Side-chain substitutions in a minibinder against an ECF sigma-24 subunit

The binder covers a largely helical surface of its target, a putative RNA polymerase sigma-24 subunit of the ECF subfamily, where leucine, valine and phenylalanine side chains lie beside arginines. All structures and binding effects described here are computed, and none is measured.

Target sequence: MSTVNPTTADATRPHTDQQWLADLTDDGPAGHHATARLREVLLRATRHQIWRLRDLLPGAGAGELEDLAQQCADDAVIAVLRQLPTFQGRSRFTTWAYKFGVHHAGVAVRRQAWRHREILLPEALTSVADRSPTPEAVFAATELGCAVAAAIARDLTPHQRRILLALVVEQVPIDVLAERLGSTRNALYKTLHDARRRLRTALIAGGHLETRTDRSIS

Starting binder sequence: MESKFAEELLESLRKRLKKFLKSKGLSPDTSMTELGNDPDIVKDPEFKKIRLVFRLHDFLFGDDQ

In silico complex, binder last:
Amino acid sequence: MSTVNPTTADATRPHTDQQWLADLTDDGPAGHHATARLREVLLRATRHQIWRLRDLLPGAGAGELEDLAQQCADDAVIAVLRQLPTFQGRSRFTTWAYKFGVHHAGVAVRRQAWRHREILLPEALTSVADRSPTPEAVFAATELGCAVAAAIARDLTPHQRRILLALVVEQVPIDVLAERLGSTRNALYKTLHDARRRLRTALIAGGHLETRTDRSIS
Amino acid sequence: MESKFAEELLESLRKRLKKFLKSKGLSPDTSMTELGNDPDIVKDPEFKKIRLVFRLHDFLFGDDQ
């Protein structure tokens, strides 16, 4: 039998859940080997998830993403070992463990994306903030775009502006934003709703919304 | 009640999107979702402007939550 599992290294090998549990609790060479195999499973998970979410980290190079994957795999190994007594056998062990890698990578990416926001402003936010008075340089909806950018800069509270830019413009996942800010989904939705009302009020005052309704003749 | 302005703006955005698609040699039926999955398109400055205005339009004139 080959010592290498070139096509059968997946979780469907005859390595049982009980063998995983026994080996991972062994203080000797079997434990070291099992932990290394566990890390390989978790590293595949963290690499996969980080690659899927990499657009949240547009300034991160391939080396930075790999370093993050390696760190997340290490953290996930620790989490799996701590949670080992809670494994109930309702799935294969490697399926259960894999979820730890996915979870840790997802949390790490979304937290890092939030921390980088102020340093790595997306070009879309920069375009809104850099509004020029030259209409030809702006999209055909210049009037709306200019009015909205001005209202965002002028009429929203700093908190409302931050939430709108994160959720609407950058489409940061709301769970990530809630976690970062120590808030809840409901609180963020309320802030966004209030921001929408303030912006619509500003657009009405500037004649960009309801102009035809306010004039019976147009 | 503000739907006329919003509808005219949306039509203008659709025209600009079609022009962008043509400039990239893409089908006029290419969706915003398909464009968002193409790394070269996502970084294109014109696409970023189009996407921003669509997102703001939907936020301001879409269904209340």

The binder has 65 residues, so higher numbers always denote the target; lower-numbered target residues are identified as such. At the start, binder helix 4 rests L56 on V148, F59 on L164, V168, L192 and R196, and L60 on V148, L199 and L203. Helix 1 adds L9 against A141 and L144, while E2 and D64 form salt bridges with R200 and R196, respectively.

Compared with the starting design, R55->N is predicted to bind equivalently. The arginine in helix 4 hydrogen-bonds to Q171 and the V169 backbone, whereas the shorter asparagine bonds to the V168 backbone. The binder shifts and its helix 2 gains hydrogen bonds to target Q49 and R110, which may offset the loss. R55 stays.

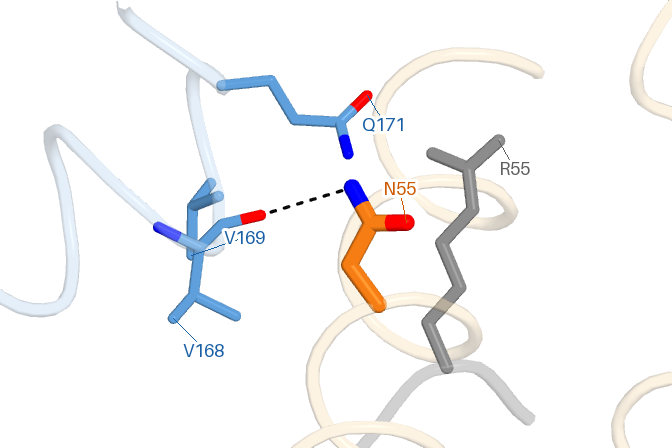
R55->N beside target V168, V169 and Q171, with the old side chain gray, the new one orange and target residues blue. Dashes in these pictures mark polar contacts in a single prediction; the discussion ignores those that don't recur across predictions.

The F5->W variant looks like neither a better nor a worse binder than the start in the prediction. In helix 1, phenylalanine only grazes L209, while tryptophan lies against L144, G207 and H208 in a shifted pose. The added contact brings no clear benefit, and the substitution is set aside.

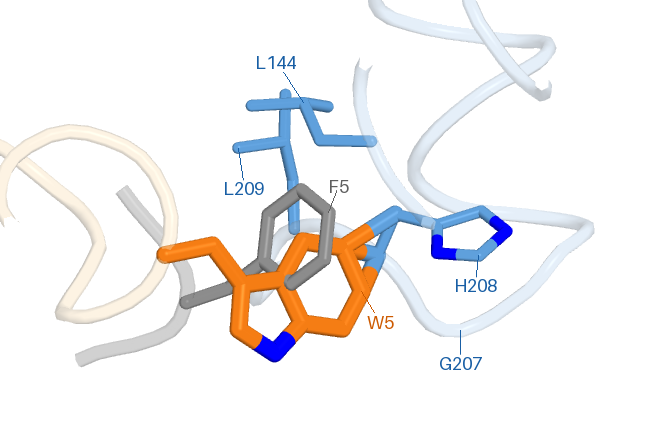
F5->W with target L144, G207, H208 and L209.

With the start as the baseline, S12->V leaves predicted affinity about the same. The serine sits at the fringe of F139 and A140, and valine finds no lasting contact as the binder moves. The start remains the best design so far.

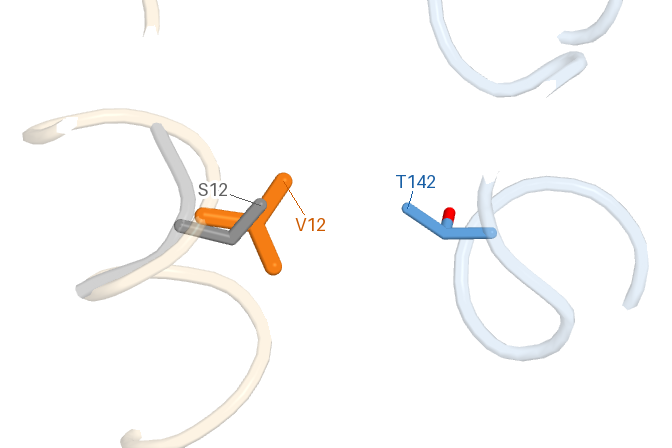
S12->V near target T142, with the old binder laid onto the new pose.

Set against the best design so far, V53->G is computed to bind better. The helix 4 valine rests on F139, whereas glycine only brushes V138 and F139, and the binder repositions. Glycine usually costs helix stability, but removing the side chain may let this helix settle more favorably on the target. G53 is carried forward.

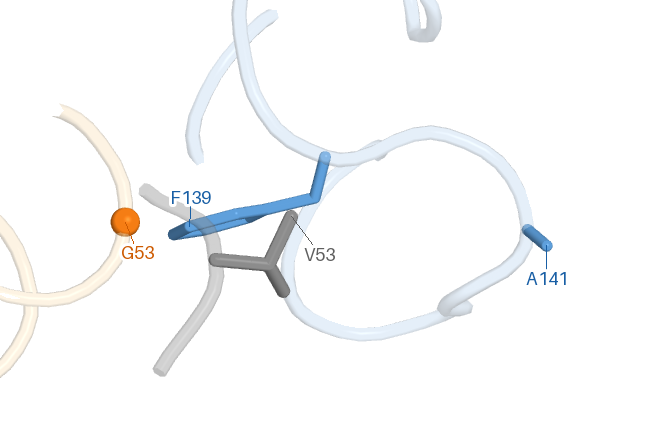
V53->G with target F139 and A141.

The F5->Q variant looks like a better binder than the G53 design in the model. Phenylalanine now lies against L144 and H208; glutamine keeps L144 and reaches E210. A polar side chain may suit this partly charged edge, and contacts also form between L9 and G145, L56 and V169, and F61 and L203. Q5 is kept.

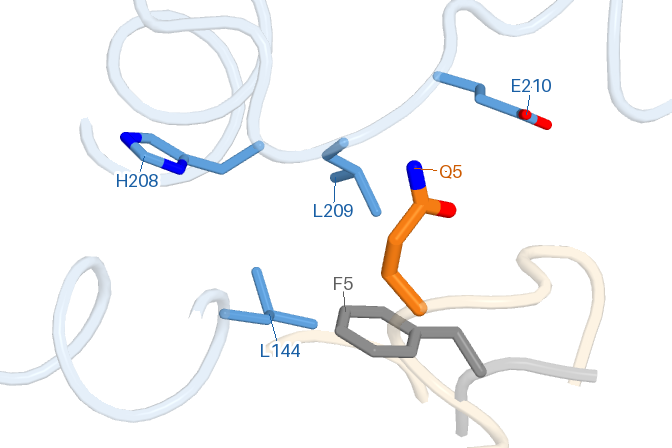
F5->Q with target L144, H208, L209 and E210.

Relative to the best design so far, E2->W and L9->N together hold predicted affinity at baseline. E2, here only skimming R215, gives way to a tryptophan lying on R200 and R212. Asparagine keeps the contacts of L9 with F139 and L144 but loses G145, and L60 loses its backbone bond to R196. Gains and losses may cancel, but the individual effects are unresolved, and neither substitution is kept.

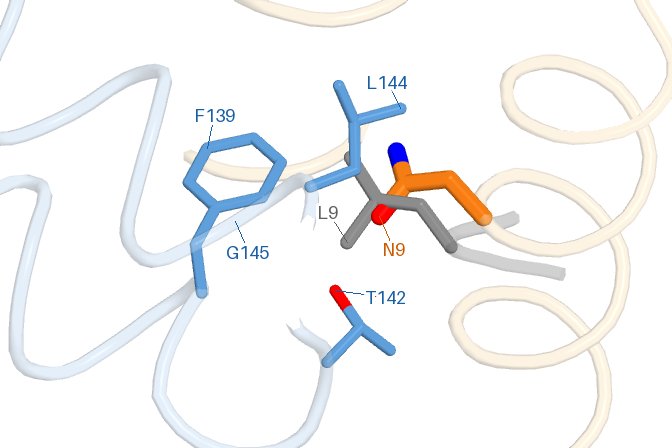
L9->N with target F139, T142, L144 and G145.

Against the same reference, K48->F is predicted to bind worse. The helix 4 lysine lies on P133, while phenylalanine contacts V128 instead, and binder L52 also leaves P133. A new salt bridge from R51 to E170 apparently does not make up for releasing this target loop. K48 stays.

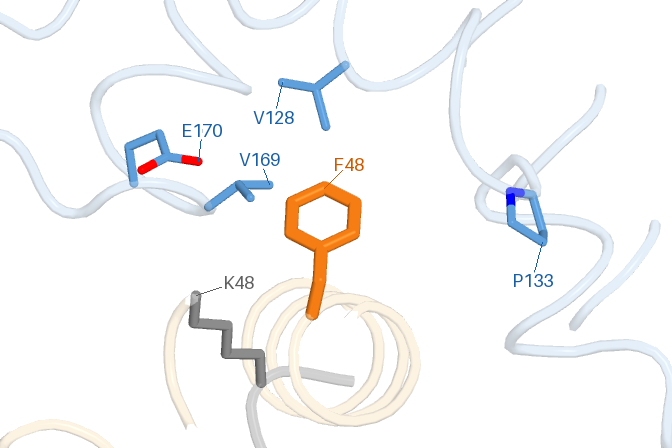
K48->F with target V128, P133, V169 and E170.

The R16->I variant is modelled as neither a stronger nor a weaker binder than the best design so far. Isoleucine cannot reproduce the arginine's hydrogen bond to the A137 backbone and scarcely reaches V138. Elsewhere, R196 trades a bond to the G62 backbone for a salt bridge with D64. R16 is retained, although its bond appears dispensable.

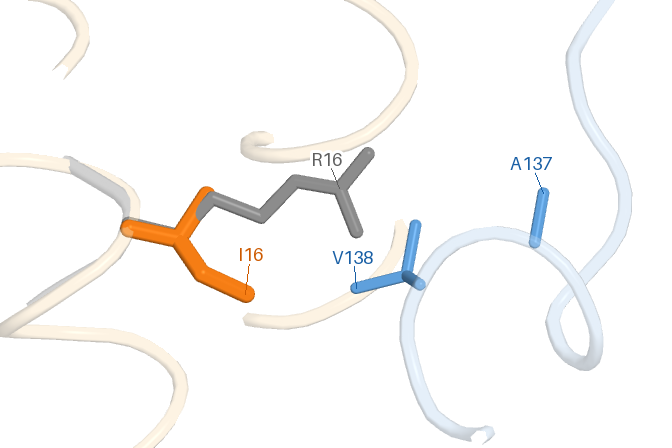
R16->I with target A137 and V138.

With the best design so far as the baseline, F59->I sharply lowers predicted affinity. The aromatic ring spans L164, V168, L192 and R196, whereas isoleucine keeps only V168 and the backbone bond to R196. R55 also loses its bond to V169, and helix 1 gives up contacts with F139 and G145. A beta-branched residue may fit poorly here and disturb the wider interface. F59 stays.

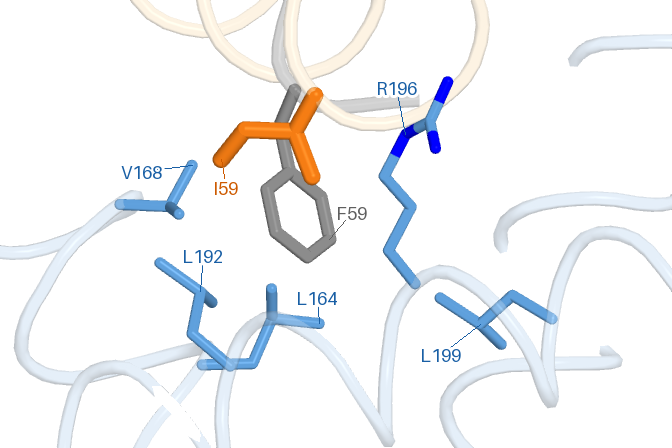
F59->I with target L164, V168, L192, R196 and L199.

Compared with the best design so far, L60->I is predicted to bind better. Both isomers contact V148 and L199 and accept backbone hydrogen bonds from R196 and R200, so the local contacts do not explain the gain. New contacts of Q5 with H208, R16 with V138 and F61 with V148 suggest a subtly improved fit. I60 joins G53 and Q5.

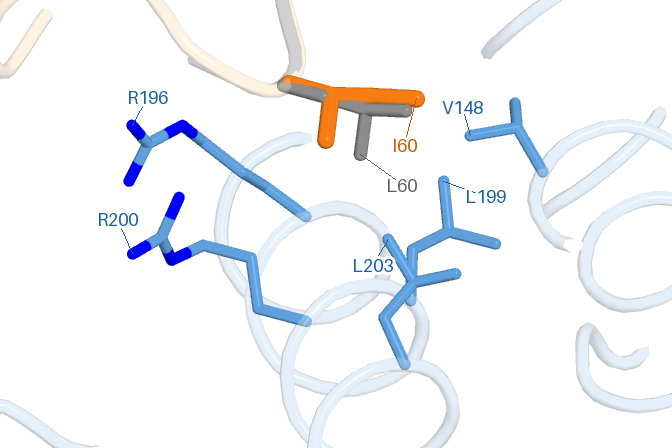
L60->I with target V148, R196, L199, R200 and L203.

The variant combining T33->E and L52->A looks like a better binder than the I60 design in the prediction. In helix 2, threonine has no stable partner, while the longer glutamate lies against H103 and hydrogen-bonds to it. In helix 4, alanine touches V138 in place of the leucine's P133 and V169. Either the polar contact or the reduced bulk could help, and both substitutions are carried forward without separate credit.

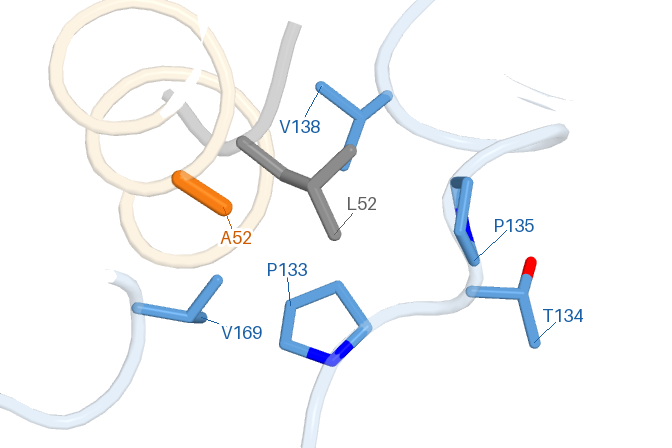
L52->A with target P133, T134, P135, V138 and V169.

Taking this updated design as the baseline, Q5->N keeps expected affinity level. The shorter amide still meets L144 but no longer reaches H208, which suggests that the histidine contact adds little. Q5 remains.

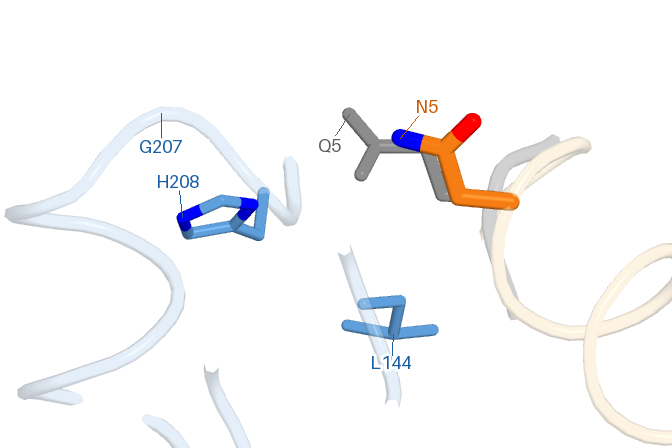
Q5->N with target L144, G207 and H208.

For N37->T, computed binding is equivalent to that of the best design so far. The helix 2 asparagine lightly touches a target patch including Q49, V102 and R110, and threonine makes no persistent contact. E33 also parts from H103, and binder P39 from target L53, so this patch seems to be secondary. The substitution is not adopted.

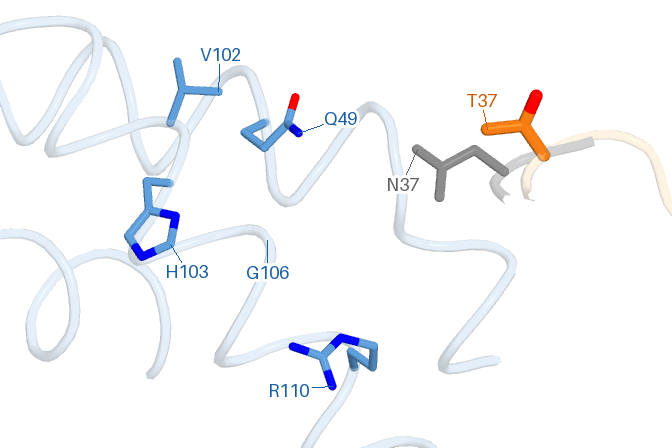
N37->T with target Q49, V102, H103, G106 and R110.

The R16->N variant looks no better or worse in predicted binding than the best design so far. Asparagine loses the arginine's hydrogen bonds to the A137 and V138 backbones, and the salt bridge from E2 to R200 also disappears. As with isoleucine, the loss seems inexpensive. R16 is left in place.

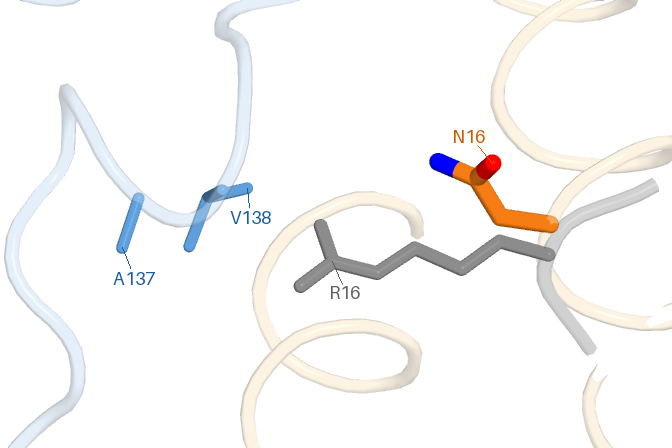
R16->N with target A137 and V138.

Relative to the best design so far, I60->V holds computed affinity at baseline. The smaller valine withdraws from V148 and L199 but preserves the backbone bonds to R196 and R200. All residues tried here make those bonds, so they cannot explain why leucine fares less well; beta-branching may suit this position. I60 stays.

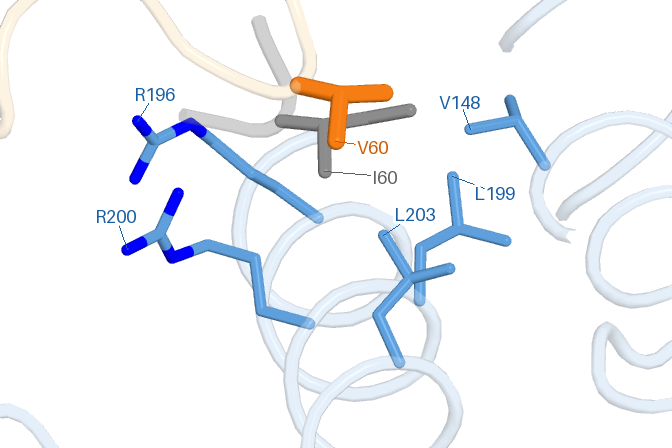
I60->V with target V148, R196, L199, R200 and L203.

Set against the best design so far, L56->V is predicted to be equivalent. Leucine reaches across F139, I152, L164 and V169, whereas valine meets only F139. The contacts do not explain why giving up so much nonpolar packing is tolerated. L56 is retained.

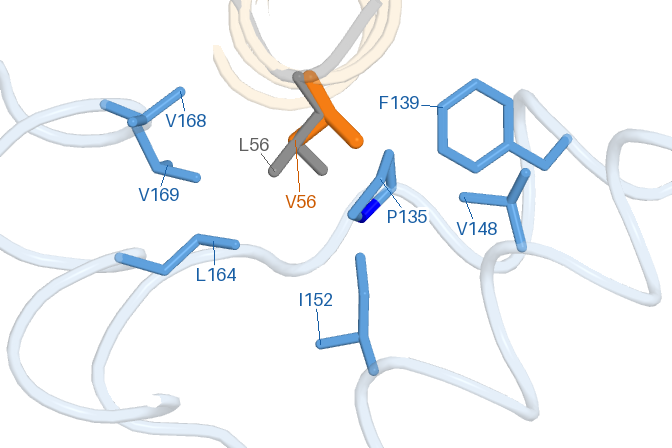
L56->V with target P135, F139, V148, I152, L164, V168 and V169.

The F61->I variant is modelled as a binder on a par with the best design so far. Isoleucine keeps the ring's contacts with L144 and L209 but loses V148 and L203, while Q5 gains a hydrogen bond to H208. A smaller hydrophobic residue appears sufficient at this end of helix 4, though F61 remains.

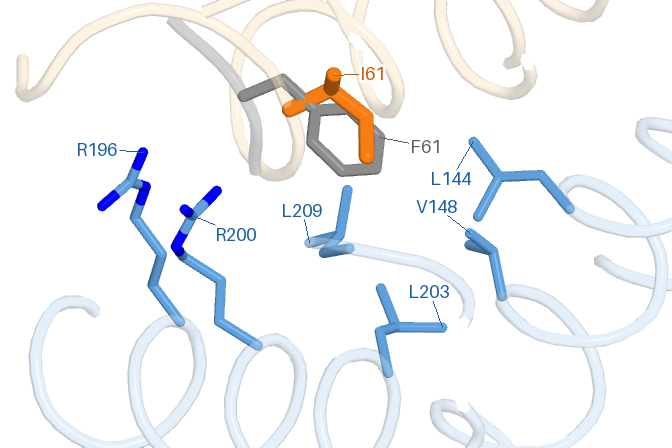
F61->I with target L144, V148, R196, R200, L203 and L209.

With the best design so far as the baseline, F59->Q leaves predicted affinity about the same. Like isoleucine, glutamine keeps only V168 and the backbone bond to R196, so loss of the ring alone cannot account for the earlier large drop. Its flexible chain may be easier to accommodate, and new contacts of R51 with Q171, A52 with V169 and R55 with L167 may compensate. The two variants also derive from different designs, which limits the comparison. F59 stays.

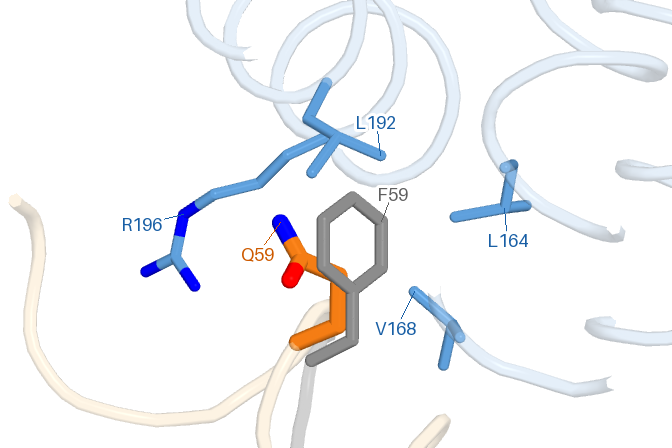
F59->Q with target L164, V168, L192 and R196.

The best design overall carries F5->Q, T33->E, L52->A, V53->G and L60->I. It is predicted to bind far better than the start, and its interface is modelled with confidence.

Final binder sequence: MESKQAEELLESLRKRLKKFLKSKGLSPDTSMEELGNDPDIVKDPEFKKIRAGFRLHDFIFGDDQ

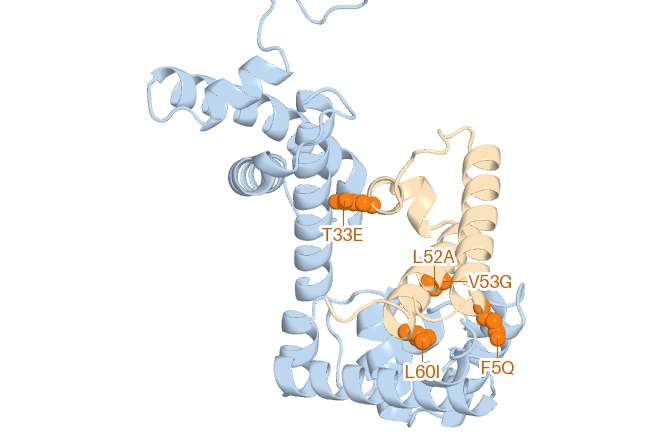
The final complex, with the target pale blue, the binder pale orange and side chains that differ from the start as orange spheres.

The predictions favor an interface carried by binder helix 4, with L56, F59, I60 and F61 covering the nonpolar target surface around F139, V148, L164 and L199. Backbone hydrogen bonds near the end of that helix, together with acidic E2 and D64, engage R196 and R200. Isoleucine is preferred to leucine at position 60, and smaller hydrophobic residues are tolerated individually at 56, 60 and 61. Glycine is favored over valine at 53, and a polar amide over phenylalanine at 5, beside the patch that L9 covers. Alanine at 52 and glutamate at 33 are supported only as a pair, while positions 12, 16, 37 and 55 accept the replacements tried. The predictions argue against phenylalanine in place of K48 and, most strongly, against isoleucine at 59, where phenylalanine or glutamine serves.